# Fitting a helical minibinder to a SmpA/OmlA domain

A tryptophan lies among the strands of the target, a lipoprotein SmpA/OmlA domain-containing protein from Gammaproteobacteria. Its broad indole ring and several nonpolar neighbours form a patch bordered by charged residues, and a 65-residue minibinder lays two helices across this surface.

Target sequence: MKTVIAIICSLFVYQSAYANDASISDRVTALENRISELEDQLRDSIGKNRWKDDVLWQRVKKDMTSRSIKSLLGKPGRIEESIFTTWYYHPTSKLYAFVWFDEDKVLGWKGPE

Starting binder sequence: SKREEFIRKGMDFLEKMQKEDKKEVDEIEAKLGKDSEEAQKEVAAIKKAAMEITQAVLKMLFPNQ

The two are predicted to dock like this:
């Protein structure tokens, strides 16, 4: 009788401790995921507007890296890879707001205006 | 307008040229091997010509940029 009760109590204590640890760990993970999602949403929102600023396109230079262009103009809306790689920023037009790369170096560009 | 159609035709030309040049590059690399000195020389010549044509067409389409 006492031995069975001790085993049951140990299981309840273990289960409660495990459940509390899992709940706390799950809450921490959920918060970390939510923070990461909000950071991505903010970064995307800021990046969406940079390419519309014609003044920023005046800072584009031949041979800049794709990383530098992403920092300056933001993430492109669409990428086409052929003999050159083209980053399109305009949602519907191929005639405005694009950058051409030879591998990782700027070859040419056209601003939004 | 005539200007927008001219620009569209010029950009279409560049896109077609780049696709044709990509096909030629792929064929050279398949035949000779990507690491072949002869293949790398031929590919570099194709890219140089494509770059010069692209820059010339962009200057023609957007002369004040």
């Amino acid at each position: 009788m006492k031995t069975v009760i001790a085993i049951i109590c140990s299981l309840f204590v273990y289960q409660s401790a495990y459940a509390n640890d899992a709940s706390i760990s799950d809450r921490v993970t959920a918060l970390e995921n939510r923070i990461s999602e909000l950071e991505d949403q903010l970064r995307d929102s800021i990046g969406k507007n940079r390419w519309k600023d014609d003044v920023l396109w005046q800072r584009v230079k031949k041979d800049m890296t794709s990383r530098s262009i992403k920092s300056l103009l933001g993430k492109p809306g669409r990428i086409e890879e052929s003999i050159f790689t083209t980053w399109y920023y305009h949602p519907t037009s191929k005639l405005y707001a694009f950058v051409w790369f030879d591998e990782d170096k700027v070859l040419g560009w056209k601003g939004p205006e | 307008s005539k200007r927008e159609e001219f620009i569209r035709k010029g950009m279409d030309f560049l896109e077609k040229m780049q696709k044709e040049d990509k096909k030629e590059v792929d064929e050279i690399e398949a035949k000779l091997g990507k690491d072949s000195e002869e293949a790398q020389k031929e590919v570099a010549a194709i890219k140089k010509a494509a770059m010069e044509i692209t820059q010339a067409v962009l200057k023609m389409l957007f002369p004040n940029q």

All structures and effects described here are computed predictions, and none has been checked by experiment.

The tryptophan, target W100, meets binder M11 and L14 from helix 1, and T54 and L58 from helix 2. Helix 1 also runs past the target loop containing S82, I83 and F84, while helix 2 reaches target D102, E103 and L107. The binder's tail rests beside target W109 and K110. Each mutant is made from the best design so far, called the parent, and compared with it. Replacements always refer to the binder.

## The nonpolar patch and its border

The first mutant combines Q18M, D21S and M51H, and predicted binding is improved. Binder Q18 lies against target I83 and F84 and has a backbone hydrogen bond with S82. Methionine gives up that bond but extends its flexible, nonpolar chain to W100. Serine at binder position 21 only grazes target I83, which the aspartate contacts more fully. Histidine at 51 keeps the contact with target L107, reaches K62 and hydrogen-bonds to D102.

Better coverage of the tryptophan and a polar partner for D102 are both plausible benefits, but their contributions cannot be separated. All three replacements are carried forward.

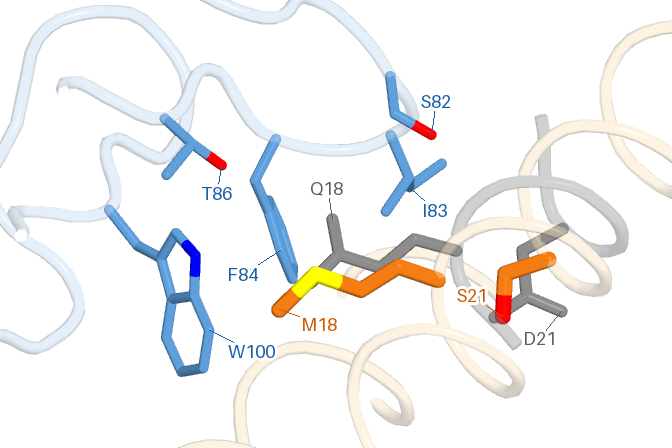
Q18M and D21S beside target S82, I83, F84 and W100, with old side chains in gray, new ones in orange and target residues in blue. Here and below, any dashes link polar atoms that lie close in one sampled model; only those that persist from model to model count as bonds in the text.

Together, K19M, K22N and L58I are predicted to diminish binding greatly. The mutant cannot be placed reliably on the target, so only the parent's contacts offer clues. Both lysines merely skim the target's S82 loop, whereas binder L58 nestles against target F98, W100 and G108. Isoleucine branches closer to the backbone and may fit there poorly, although the other replacements could share the blame.

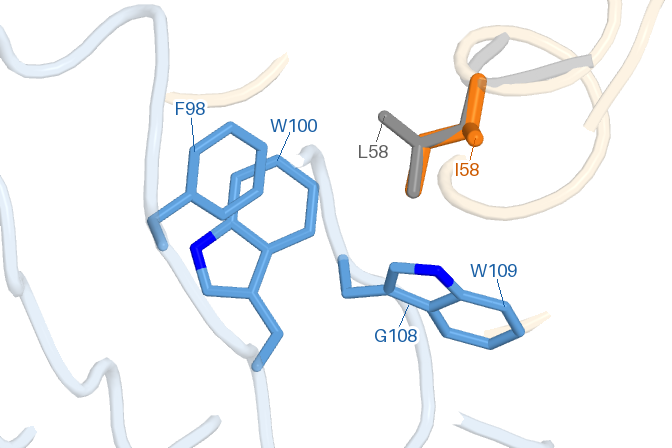
L58I, overlaid on the parent's pose, near target F98, W100 and G108.

L14I alone is expected to hurt binding. Both side chains touch target W100. Elsewhere, binder M18 gains a backbone hydrogen bond with target S82, binder K22 settles against I83, and binder E15 comes close to the similarly charged target E80. This mixture of changes does not readily explain the loss.

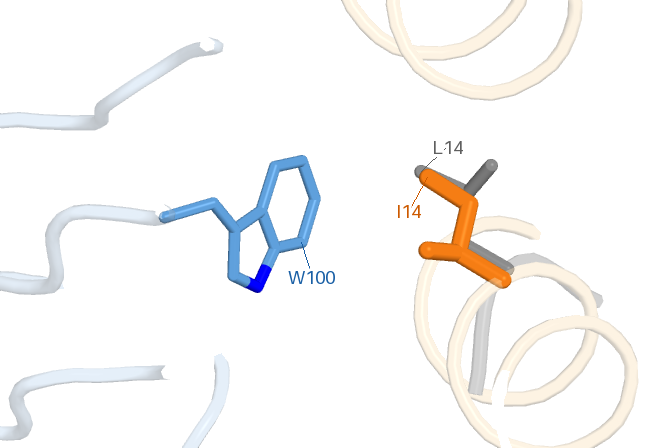
L14I next to target W100.

## Polar residues around the rim

With H51Q, predicted binding is sharply reduced, and no dependable bound arrangement emerges. The parent's histidine sits among target K62, D102 and L107, hydrogen-bonded to the aspartate. Glutamine can also donate hydrogen bonds, so that ability alone seems insufficient. Its flexible, polar chain may make a poorer neighbour for L107.

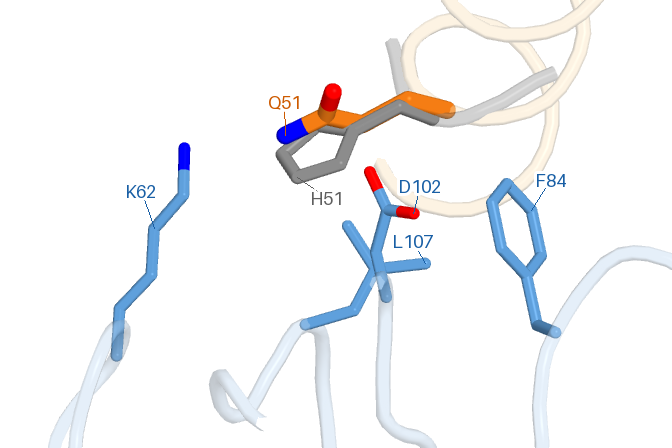
H51Q among target K62, F84, D102 and L107.

The mutant carrying I7D, E15Q and K22I is predicted to bind much more weakly, with its position on the target left uncertain. In the parent, I7 only brushes target Y96 and K22 brushes S82 and I83, but E15 forms a salt bridge with target K94. Glutamine removes the charge needed for that pairing, and aspartate brings a charge near an aromatic surface. Either change could be costly.

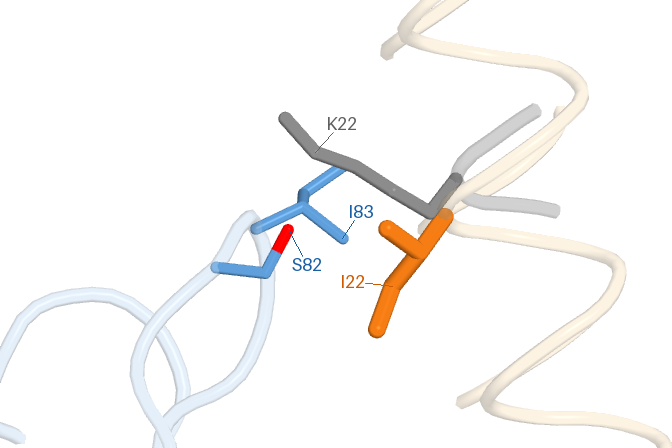
K22I beside target S82 and I83.

E15M, K22V and F62R together are expected to hurt considerably. There is no trustworthy model of this complex, but methionine cannot preserve the salt bridge to target K94. Binder F62 also leans on target K110, where an arginine would bring two positive charges together. These seem likelier causes than disturbing the faint loop contacts of binder K22, though none is tested alone.

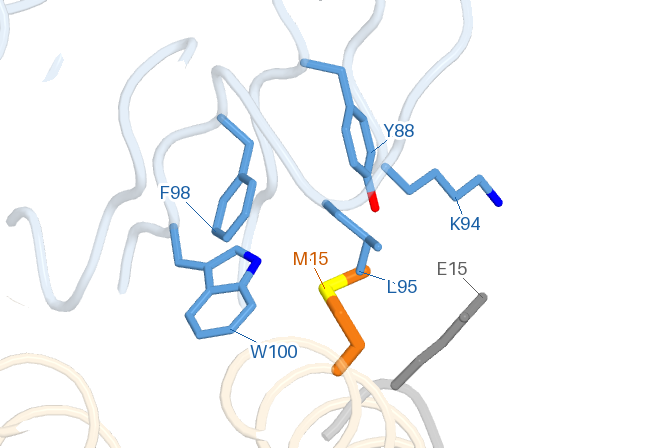
E15M near target Y88, K94, L95, F98 and W100.

The single replacement Q55N is predicted to diminish binding severely. Binder Q55 stretches from helix 2 to target K62 and L107. Asparagine offers the same amide on a chain shorter by one methylene group, which suggests that reach matters here. The mutant's placement is too uncertain to show which contacts give way.

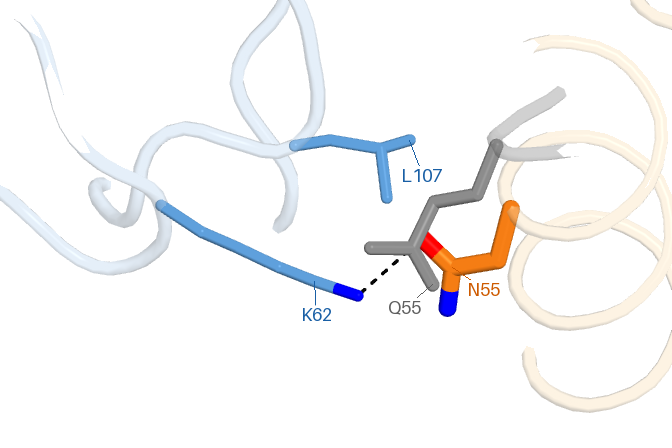
Q55N with target K62 and L107.

## The tryptophan and the flanking loops

When L14F, K22E and L58Q are combined, predicted binding is reduced. Phenylalanine still contacts target W100, and the new glutamate hydrogen-bonds to target S82. Glutamine at 58 stays against target G108 and bonds to the backbone of W109, but abandons the leucine's contacts with F98 and W100. Binder M18 also loses W100, and binder K47 loses its salt bridge to target E103. The added hydrogen bonds apparently fail to repay these losses.

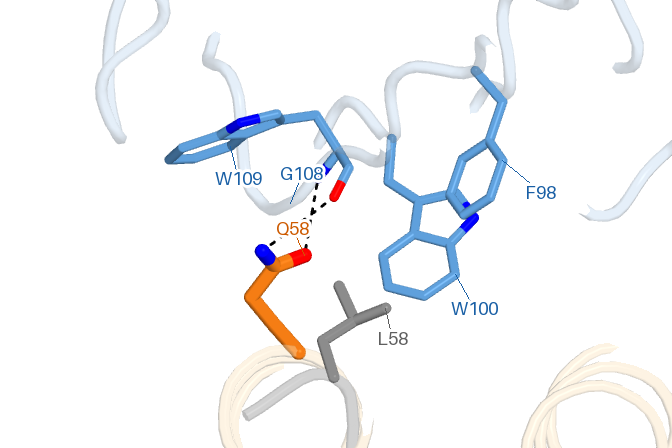
L58Q beside target F98, W100, G108 and W109.

K19E leaves predicted binding essentially unchanged. The lysine makes only glancing contact with target S82, and the glutamate has no consistent partner. Tolerance of a charge reversal suggests that this side chain contributes little to the interface. The parent keeps K19.

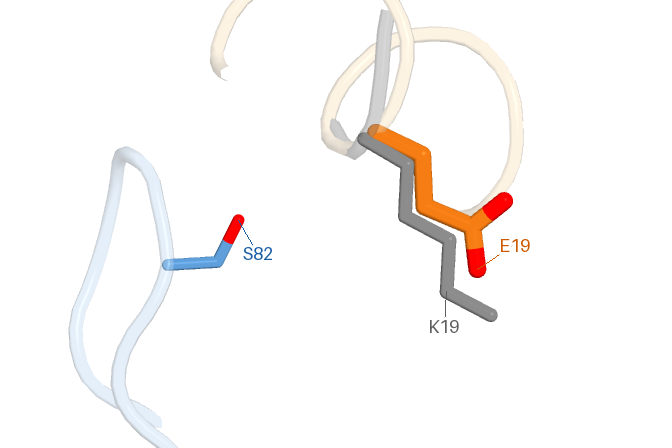
K19E near target S82.

A mutant with K19R, V25A and Q65E is predicted to bind far more weakly and has no well-defined binding position. Binder K19 and V25 scarcely reach target S82 and I83, respectively. Binder Q65, however, lies along target W109 and K110 and hydrogen-bonds to the backbone of W109 and G111. Glutamate has a similar shape but lacks the amide's hydrogen-bond donor, so a loosened tail is one possible explanation.

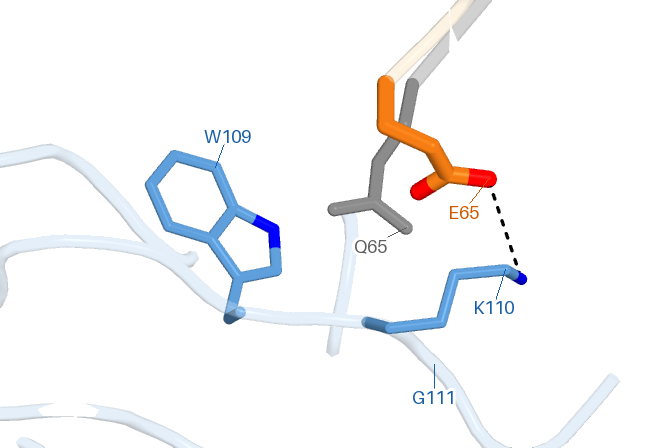
Q65E alongside target W109, K110 and G111.

L14V alone is predicted to boost binding greatly. The smaller valine remains in contact with target W100. Binder M18 gains a backbone hydrogen bond with target S82, binder K22 closes onto I83, and binder E15 approaches target E80.

The same changes accompany the unfavorable L14I, so the contacts do not explain the difference. Nor can branching near the backbone, which valine and isoleucine share. Perhaps valine's smaller volume lets the helix sit more comfortably against the indole ring. This mutant becomes the parent.

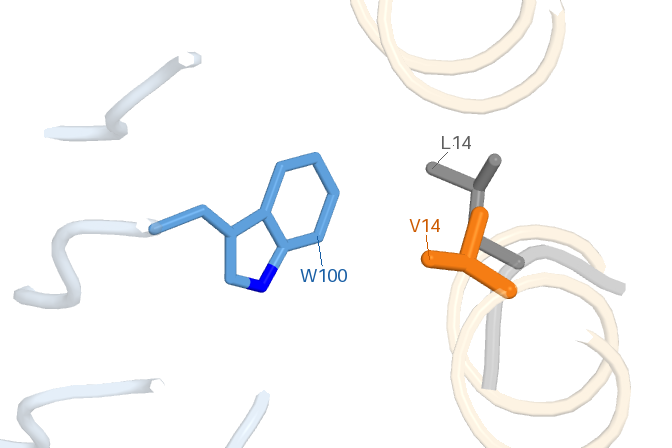
L14V next to target W100.

## The tail and helix 2

With S21F, F62L and Q65N, predicted binding is greatly reduced, and the complex cannot be modelled with confidence. In the parent, S21 now rests on target I83, F62 on K110, and Q65 bonds to the W109 backbone. Phenylalanine might crowd the target loop, while the smaller tail residues might fall short of their partners. Their separate effects remain unknown.

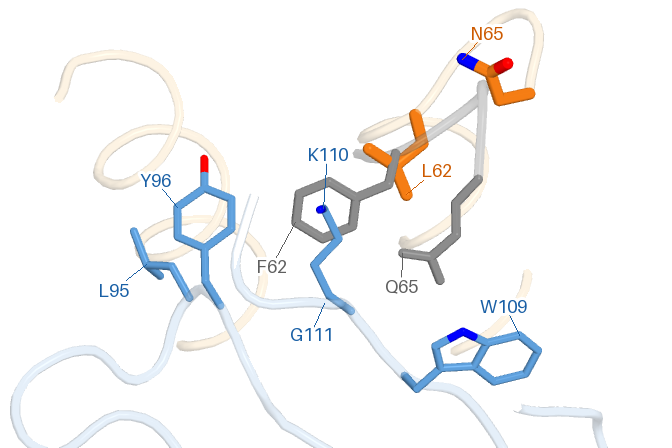
Q65N and F62L, overlaid on the parent's pose, near target Y96, W109, K110 and G111.

L61I is expected to make little difference to binding. Neither side chain has a lasting contact with the target, which probably accounts for the tolerance. The neighbouring binder F62 picks up a contact with target Y96 without evident benefit, and the parent is retained.

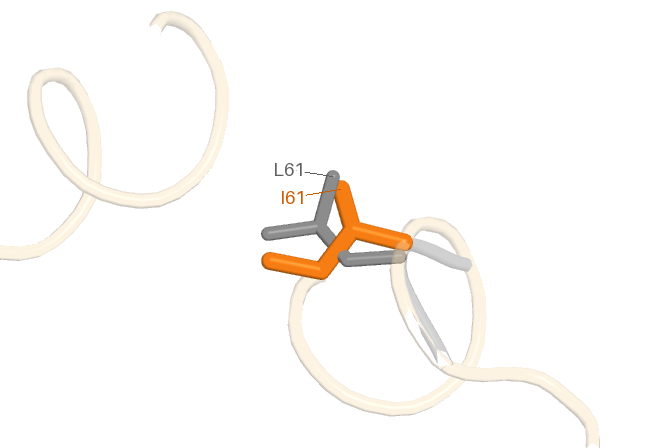
L61I, with no target residue near enough to be shown.

The combination of S21T, A44S and Q55E is expected to hurt substantially, leaving no reliable picture of the new contacts. Binder A44 has no regular target partner, and threonine adds a methyl group where S21 meets target I83. The parent's Q55 touches target K62 and L107 and now hydrogen-bonds to the L107 backbone. A carboxylate may suit that setting poorly despite the nearby lysine. This reading agrees with the sensitivity seen in Q55N, although Q55E is not isolated.

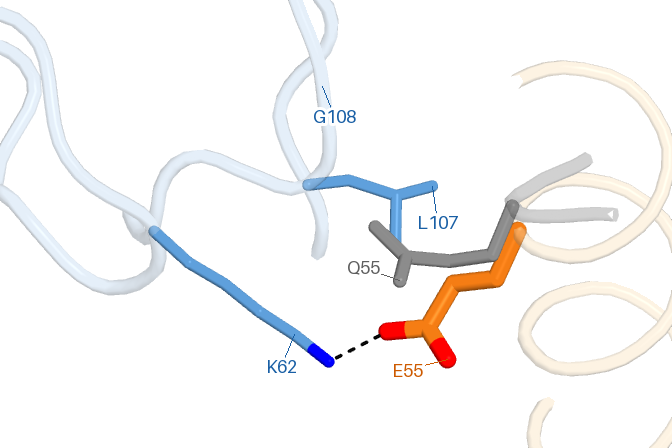
Q55E beside target K62, L107 and G108.

K47R, A50P and Q55K together are predicted to diminish binding steeply. The bound geometry is unresolved, but the parent suggests several hazards. Binder A50 faces target F84 from within helix 2, where proline would remove a backbone hydrogen bond and could kink the helix. Lysine at 55 would put a positive charge beside target K62. Arginine at 47 keeps the charge that pairs with target E103, but brings a larger end group near I83.

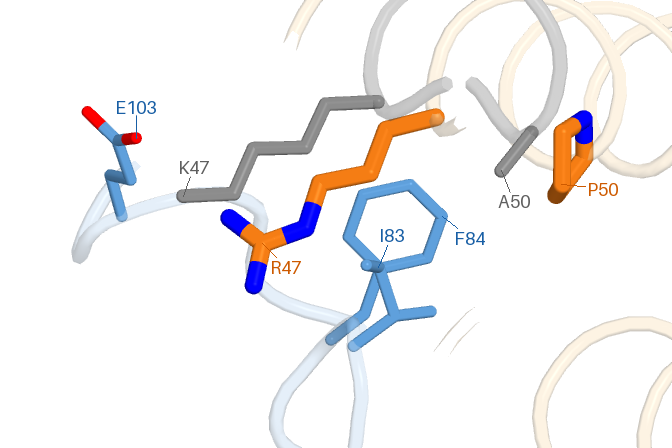
K47R and A50P, overlaid on the parent's pose, with target I83, F84 and E103.

## Where the helices meet the strands

For S21N, E29Y and H51M, predicted binding is about the same as the parent's. Asparagine maintains the contact with target I83, and binder position 29 stays out of the interface. Methionine at 51 touches target D102 and L107 without the histidine's hydrogen bond. Meanwhile, binder K47 gains a salt bridge to D102, and binder K19 a backbone hydrogen bond with target S82.

The histidine's bond thus appears dispensable in this combination, perhaps because methionine fills the space while other contacts compensate. These replacements are not carried forward.

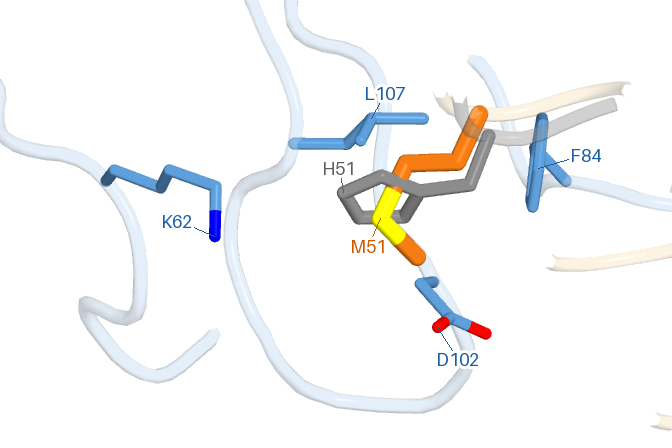
H51M among target K62, F84, D102 and L107.

The mutant bearing K47R, A50P and L58F is predicted to bind much more weakly and finds no convincing seat on the target. Binder L58 fits against target W100 and G108, where a rigid phenyl ring may be too bulky. Yet K47R and A50P also appear in an earlier large loss, and a proline opposite target F84 could be enough by itself. Little can therefore be concluded about L58F.

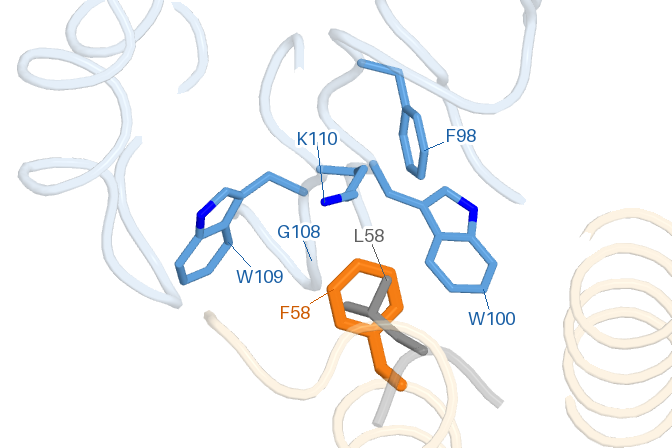
L58F near target F98, W100, G108, W109 and K110.

Combining V14L, K19E and T54G is expected to hurt binding greatly. Leucine still touches target W100, and position 19 remains at the fringe of target S82. Binder T54 contacts both W100 and L107, whereas glycine hardly reaches W100 and loses L107. Binder H51 also parts from target D102, and binder K22 from I83. Undoing the favorable valine probably explains some of the loss, and glycine may add to it by leaving a gap and making helix 2 more flexible.

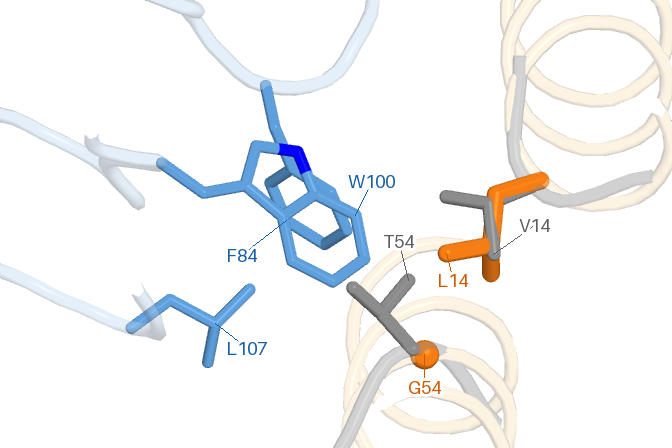
T54G and V14L with target F84, W100 and L107.

## What the target wants from a binder

The best design carries L14V, Q18M, D21S and M51H. It is predicted to bind far more tightly than the starting binder, and its interface is modelled with confidence.

Final binder sequence: SKREEFIRKGMDFVEKMMKESKKEVDEIEAKLGKDSEEAQKEVAAIKKAAHEITQAVLKMLFPNQ

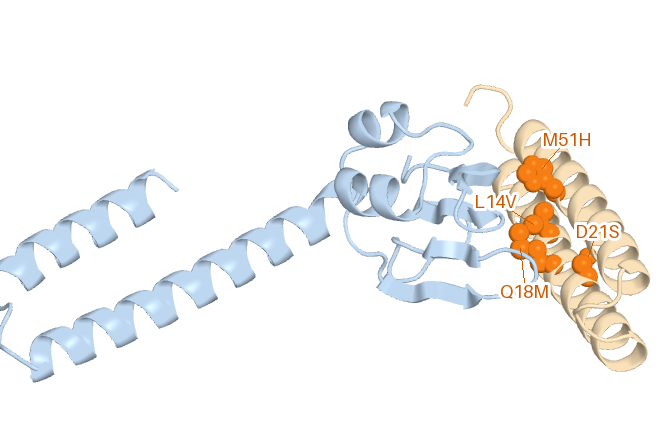
The whole final complex, with the target in pale blue, the binder in pale orange and side chains that differ from the start as orange spheres.

The predictions favor a close-fitting, mostly nonpolar cover for target W100, supplied by binder M11, V14, M18, T54 and L58. The clearest preference is at position 14, where valine outperforms leucine and isoleucine falls behind both. Beside this core, the small binder residues S21 and A50 meet target I83 and F84.

Around the rim, the predictions favor the full length of glutamine at binder position 55, and histidine or possibly methionine over glutamine at 51, both next to target L107. They also support keeping binder E15 and K47 opposite target K94 and E103, and the tail's F62 and Q65 along target K110 and W109, although that evidence comes from combined replacements. Binder positions 19 and 61 appear more forgiving.

The changes to avoid, as far as these predictions go, are proline or glycine in the contact face of helix 2, shorter or charged substitutes for the interface glutamines, and new hydrogen bonds gained at the cost of uncovering the tryptophan.